# Fitting a minibinder to a bacterial mobilization protein

A phenylalanine sits in a short loop between two helices of our target, a bacterial mobilization protein. Around its aromatic ring lies a mixture of hydrophobic, polar and charged side chains.

The target sequence is: MMNFNGGRAVQDRLEKLKQQKARIDRQIALAMAAERKTLKREDDRVKVLVGAAILEQVKRNQFQLDDLLGVMDGFLARDTERAAVLGEGGTGSKALLRLTGREAGQGGGR

The starting binder, 81 residues long, is: SMAEFFVALFRYAEENTSDPEVRRDLRRKREAFRAEARKFEEAGASERTLTVLYLLLLLFFWDSLDDGAEFDPEGFERYLQ

This is the structural model for those sequences.
């Protein structure tokens, strides 16, 4: 049984409870952030797998690279995204050409 | 047609989304898609080519949902009537 003998004792206990709540609130926030990160990671994996399947169609010449570039040019607005996919000249970034089997070092269609 | 289906999809999402930046991006994507679909149709694109195009559009719509687009599937079914 607790025995409170004035405003200071009550105030000290209230302050400890506030500190405990703050600690719990921080732990909840961290858990929620970790959950959001996990869900985002799962969604990104699905997008990567579907994107990889589309890139494979381009690599196998079942979908034309120029058609992919045209679609991406129409849809990407952000300069960083455009650079990453379309490259400087709009003919495909180095990464896109590698992923679709059109790297210069791969012998070309000769 | 599938092209009209996707145009309706982006339009409905735009109408249901309150964030003006997300709404503007949905409109831009819808207009870009309509232009691209026209190019493929005028070129006589094969059914396989159009299927890949529509898969790309599904990915972009999914990306819009991740960016805060609001979408009610039951409401969309009524919208299509």
């Amino acid at each position: 049984m607790m025995n409170f003998n004035g405003g200071r004792a009550v105030q000290d206990r209230l302050e400890k409870l506030k500190q405990q709540k703050a600690r719990i609130d921080r732990q909840i926030a961290l858990a929620m952030a970790a959950e959001r990160k996990t869900l985002k990671r799962e969604d990104d994996r699905v997008k990567v797998l579907v994107g990889a399947a589309i890139l494979e169609q381009v690599k196998r010449n079942q979908f034309q690279l120029d058609d992919l570039l045209g679609v991406m040019d129409g849809f990407l607005a952000r300069d960083t995204e455009r650079a990453a996919v379309l490259g400087e000249g709009g003919t495909g970034s180095k990464a896109l050409l590698r992923l679709t089997g059109r790297e210069a070092g791969q012998g070309g269609g000769r | 047609s599938m092209a009209e289906f996707f145009v309706a999809l982006f339009r409905y999402a735009e109408e249901n989304t309150s964030d003006p930046e997300v709404r503007r991006d949905l409109r831009r994507k819808r207009e870009a898609f309509r232009a691209e679909a026209r190019k493929f149709e005028e070129a006589g694109a094969s059914e396989r080519t159009l299927t890949v195009l529509y898969l790309l559009l599904l990915l972009f719509f999914w990306d819009s949902l991740d960016d805060g687009a609001e979408f009610d599937p039951e409401g969309f079914e009524r919208y299509l009537q």

Every structure and binding outcome here comes from computation, and nothing has been measured. Each candidate makes replacements in the binder and is compared with the best design so far, initially the starting binder, whose position on the target is uncertain.

## Aspartate 66 to phenylalanine

As long as this replacement is included, the binder is predicted to underperform the starting design. An aromatic ring takes the place of a negative charge in helix 3. Neither version docks convincingly, so contacts cannot explain the difference, and Asp66 stays.

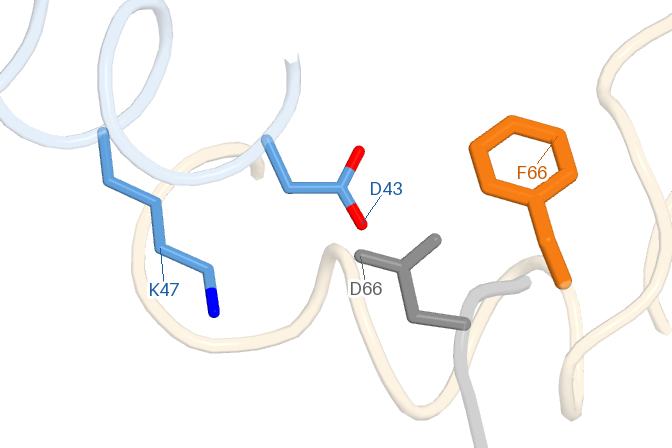
Aspartate 66 to phenylalanine near target Asp43 and Lys47, with the old side chain gray, the new one orange and target residues blue. These views use one predicted model apiece and draw its polar contacts as dashes; a bond that most other predictions lack is treated as absent in the text.

## Lysine 29 to glutamate, alanine 32 to histidine, leucine 53 to methionine

Here is what these replacements do: they lower predicted affinity. Helix 2 receives a charge reversal and a bulkier residue, and helix 3 a more flexible one. With the placement still uncertain, we cannot single out a cause. All are dropped.

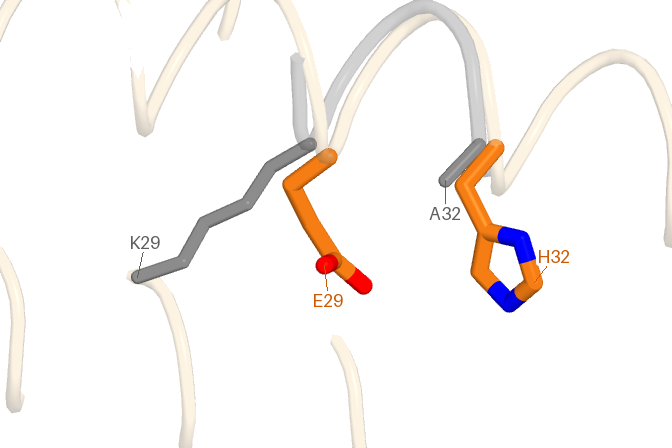
Lysine 29 to glutamate and alanine 32 to histidine, with the old binder overlaid on the new pose and no target residue close enough to draw.

## Arginine 11 to glutamate, serine 18 to proline, arginine 34 to lysine

This combination seems to help predicted binding, and it becomes the best design so far. The binder now has a credible pose, yet none of the new residues holds a steady contact with the target. The benefit may be indirect: Pro18 could stiffen its loop, while Glu11 in helix 1 and Lys34 in helix 2 could alter interactions within the binder. Their contributions cannot be separated.

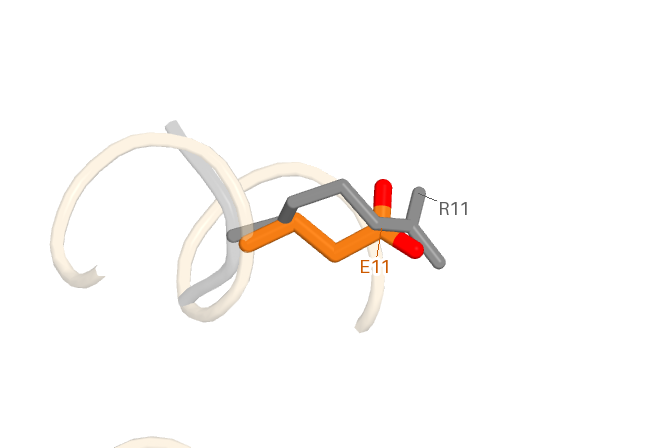
Arginine 11 to glutamate, with no target residue close enough to draw.

## Leucine 59 to phenylalanine, aspartate 66 to isoleucine

Once this pair is adopted, the modelled binder holds the target far more loosely. In helix 3, Leu59 rests against target Lys47 and Val50, and Asp66 forms a salt bridge with that same lysine. The candidate has no dependable pose. Isoleucine cannot make the charge pair and phenylalanine may crowd the site, so either could be responsible. Both are discarded.

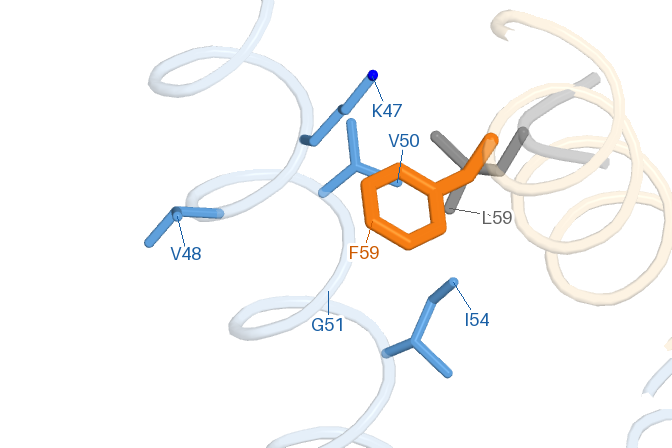
Leucine 59 to phenylalanine beside target Lys47, Val48, Val50, Gly51 and Ile54.

## Aspartate 25 to asparagine, arginine 48 to asparagine

With these asparagines included, the binder is expected to fall behind the best design so far. Asp25 in helix 2 only grazes target Ala77, while Arg48 in helix 3 hydrogen-bonds to target Gln62. After the replacements, docking becomes uncertain. Asparagine may be too short to reach Gln62, although two charges also disappear. Neither is kept.

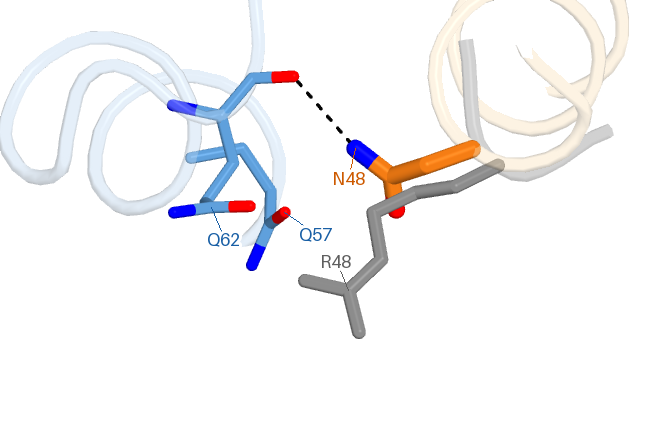
Arginine 48 to asparagine near target Gln57 and Gln62.

## Glutamate 36 to glycine, leucine 56 to methionine

The effect of this pair is a large drop in predicted affinity. Glu36 in helix 2 lies against target Val71, and Leu56 in helix 3 nestles among target Ile54, Phe63, Leu68 and Val71. The candidate cannot be placed reliably. Glycine removes a side chain and tends to weaken helices, and methionine may fill the hydrophobic patch less snugly. We keep neither.

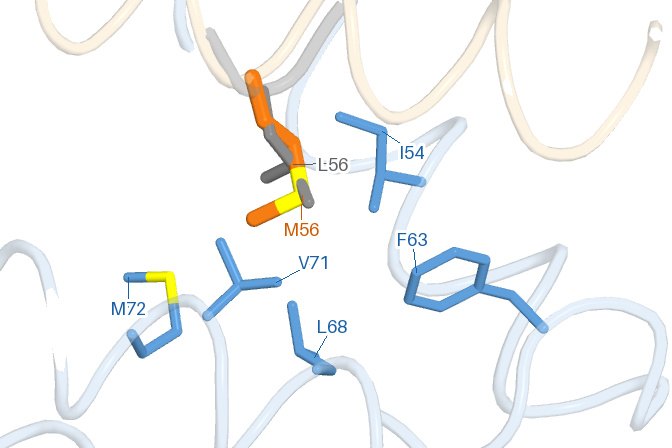
Leucine 56 to methionine, overlaid on the earlier pose among target Ile54, Phe63, Leu68, Val71 and Met72.

## Glutamate 36 to aspartate, leucine 57 to glutamine

These replacements appear to help binding in the model, and both enter the best design so far. The shorter Asp36 still meets target Val71. In helix 3, Leu57 leans on target Phe75, whereas Gln57 only brushes Val71.

Neighboring contacts rearrange too. Binder Phe60 gains packing with Val71, and binder Asp63 with Phe75. Meanwhile, binder Arg28, Ala32 and Phe40 lose their packing with target Ala77, Phe75 and Val71, respectively. This exchange does not clearly explain the gain, and neither replacement can take sole credit.

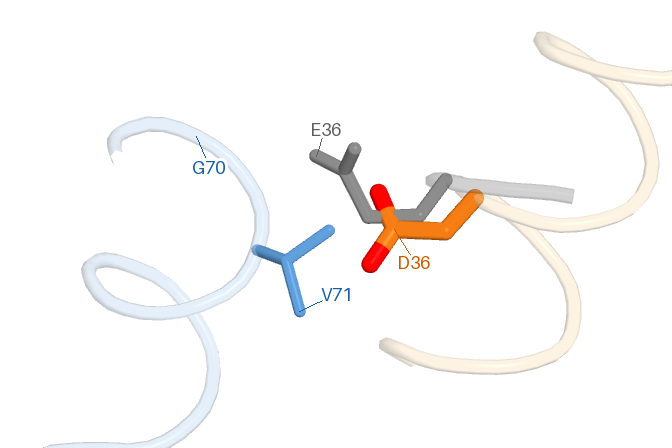
Glutamate 36 to aspartate beside target Gly70 and Val71.

## Leucine 59 to methionine

Once methionine is adopted here, the binder is predicted to bind far more loosely. Like leucine, it touches target Lys47 and Val50, but the pose shifts. Keeping the same neighbors does not guarantee the same fit: leucine's compact, branched shape probably seats helix 3 better. Leu59 stays.

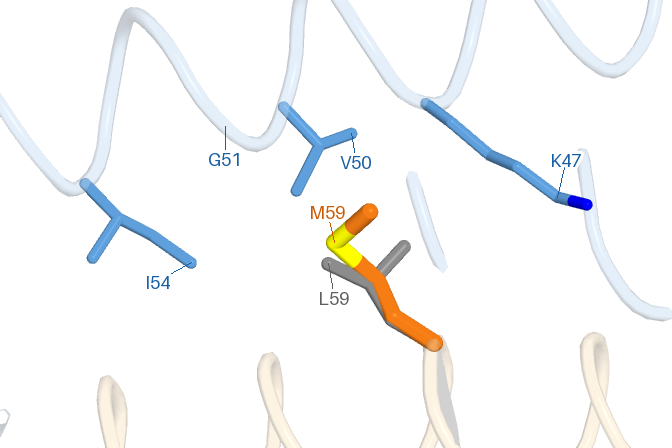
Leucine 59 to methionine near target Lys47, Val50, Gly51 and Ile54, with the old binder overlaid on the new pose.

## Leucine 55 to phenylalanine

As long as this ring is present, the binder is expected to trail the best design so far. Both the old and the new side chain, on helix 3, merely skim target Ile54. The extra bulk brings no new packing, though the contacts do not show why it costs anything. Leu55 is retained.

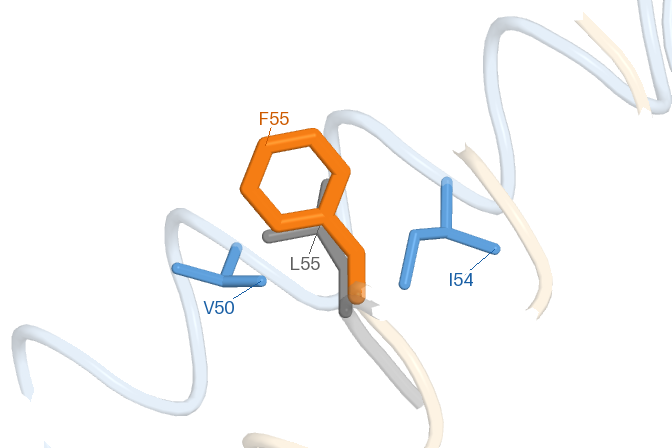
Leucine 55 to phenylalanine near target Val50 and Ile54.

## Phenylalanine 40 to leucine, arginine 48 to glutamate, leucine 59 to alanine

Here is what this set does: it sharply lowers predicted affinity. Beforehand, Phe40 in helix 2 presses against target Phe63 and Asp67, Arg48 packs and hydrogen-bonds with Gln62, and Leu59 covers Lys47 and Val50. Afterward, no trustworthy pose remains. Shrinking two hydrophobic side chains and removing a hydrogen-bond donor could each do harm. The set is rejected.

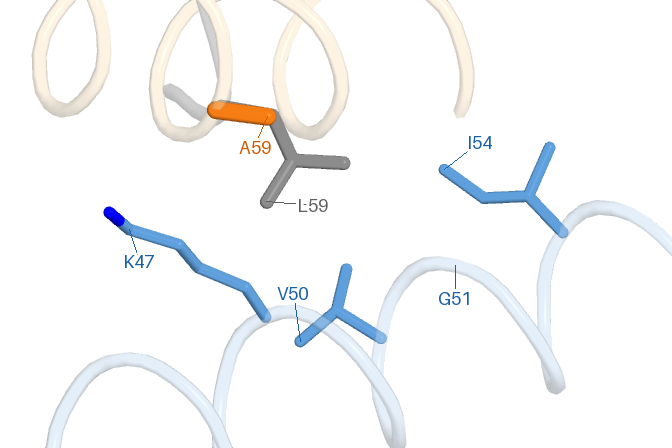
Leucine 59 to alanine, overlaid on the earlier pose beside target Lys47, Val50, Gly51 and Ile54.

## Valine 52 to methionine, leucine 55 to lysine

This pair seems to hurt predicted binding badly and is set aside. Val52 in helix 3 fits against target Ile54 and Phe63, with Leu55 at the fringe of Ile54. The candidate lacks a clear placement. Methionine may be too long for the space, or lysine's charge may be unwelcome beside a hydrophobic surface.

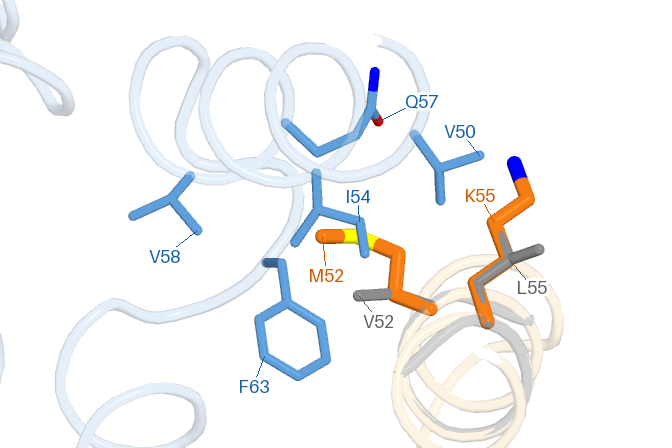
Valine 52 to methionine and leucine 55 to lysine, overlaid on the earlier pose near target Val50, Ile54, Gln57, Val58 and Phe63.

## Glutamine 57 to alanine

Once alanine is adopted, the modelled binder holds the target more tightly, making this the best design so far. Glutamine's light touch on target Val71 gives way to an equally light touch on Phe75.

The larger changes occur elsewhere. Binder Arg28 regains target Ala77, Phe40 regains Val71, and Phe60 trades Val71 for Leu76. Binder Arg48 stops packing against Gln62, and binder Asp63 against Phe75. A small, helix-favoring residue plausibly lets the surrounding side chains settle better.

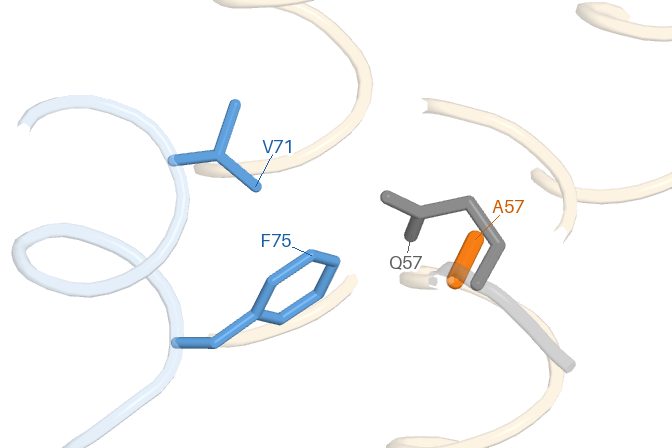
Glutamine 57 to alanine near target Val71 and Phe75.

## Phenylalanine 10 to methionine

With this replacement included, the binder is predicted to fall far short of the best design so far. Phe10 in helix 1 makes only glancing contact with target Phe75, and methionine makes no steady contact. The pose also moves, and binder Phe40 loses target Val71. The ring may therefore support the binder's own shape. Phe10 stays.

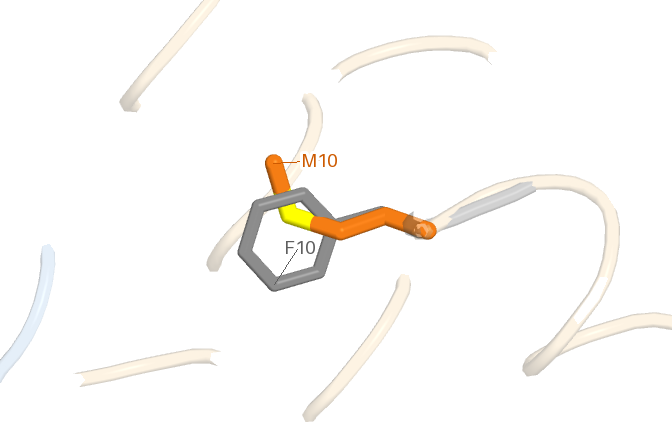
Phenylalanine 10 to methionine, with the old binder overlaid on the new pose and no target residue close enough to draw.

## Aspartate 36 to leucine, phenylalanine 40 to tyrosine, threonine 49 to serine

Together, these replacements cut predicted affinity steeply. Originally, Asp36 meets target Val71, Phe40 spans Phe63, Asp67 and Val71, and Thr49 in helix 3 touches Phe63. The candidate no longer docks convincingly. Leucine adds bulk, tyrosine adds a hydroxyl that may be hard to bury, and serine removes a methyl group. Any could disturb the fit, and none is carried forward.

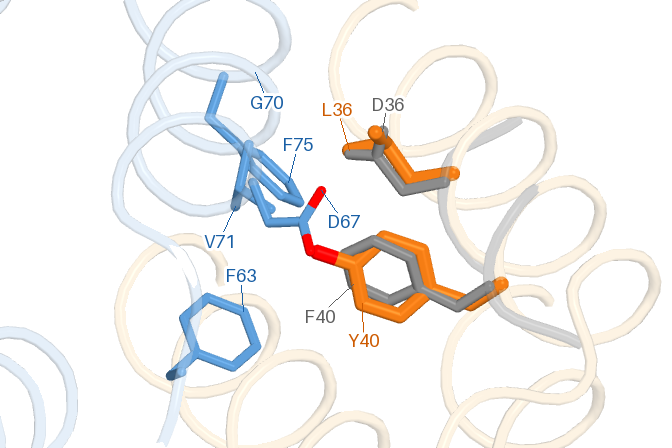
Phenylalanine 40 to tyrosine and aspartate 36 to leucine near target Phe63, Asp67, Gly70, Val71 and Phe75.

## Lysine 39 to tyrosine

This replacement appears very damaging to computed binding. Lys39 in helix 2 just reaches target Asp67, and with tyrosine the placement becomes unreliable. So faint a contact hardly explains the loss, though a positive charge near the aspartate may help. Lys39 is kept.

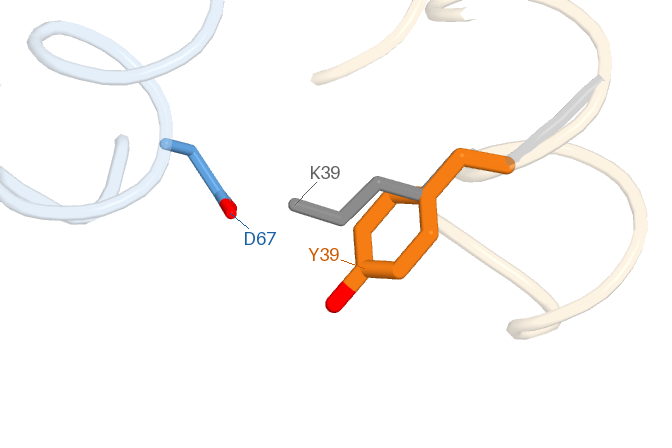
Lysine 39 to tyrosine, overlaid on the earlier pose near target Asp67.

## Phenylalanine 10 to leucine

Once leucine is adopted here, the binder is expected to bind more loosely, although the loss is smaller than with methionine. The faint contact with target Phe75 again disappears. Both results suggest that hydrophobicity alone does not substitute for the ring's size and shape, so Phe10 remains.

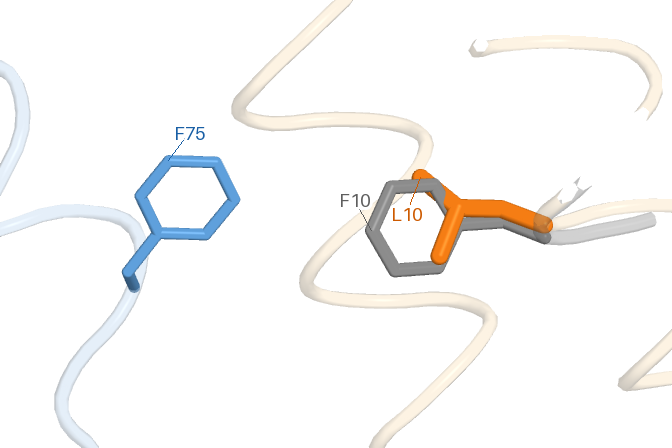
Phenylalanine 10 to leucine near target Phe75.

## What this target asks of a binder

The best design overall is the candidate with glutamine 57 to alanine, which also inherits Glu11, Pro18, Lys34 and Asp36. It has a confidently modelled interface and is predicted to bind far better than the starting design.

Its sequence is: SMAEFFVALFEYAEENTPDPEVRRDLRRKREAFKADARKFEEAGASERTLTVLYLLALLFFWDSLDDGAEFDPEGFERYLQ

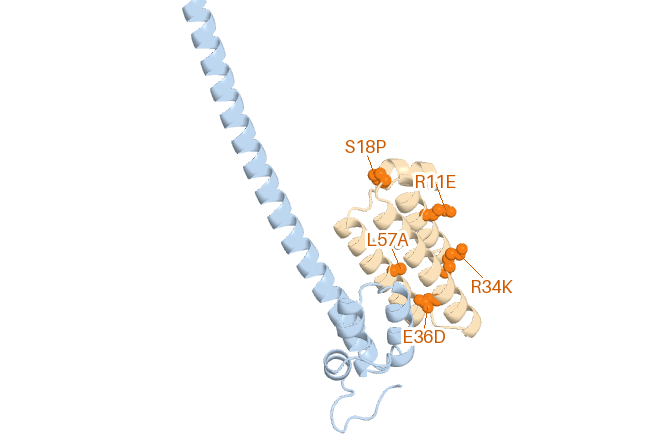
The final complex, with the target pale blue, the binder pale orange and side chains that differ from the start as orange spheres.

The predictions favor closely fitted hydrophobic side chains on binder helices 2 and 3. Phe40, Thr49, Val52, Leu53 and Leu56 together cover the target patch of Ile54, Phe63, Leu68 and Val71. Binder Leu59 rests on Lys47 and Val50, Phe60 on Met72, Phe75 and Leu76, and Trp62 on Asp43, Val46 and Lys47. The roles of Phe60 and Trp62 rest on the modelled structure alone.

Polar contacts border this surface. Binder Asp66 pairs with target Lys47, despite the nearby like charge of target Asp44, and binder Asp67 pairs with target Arg78. Binder Arg28 hydrogen-bonds to the backbone of target Gly74 and Phe75.

Single replacements give the firmest guidance: the predictions favor branched leucine at binder position 59, small alanine over glutamine at 57, an aromatic ring at 10 and lysine at 39. They argue against methionine at 10 or 59, against rings at 39, 55 or 66, and against assuming that a lightly touching residue is free to change.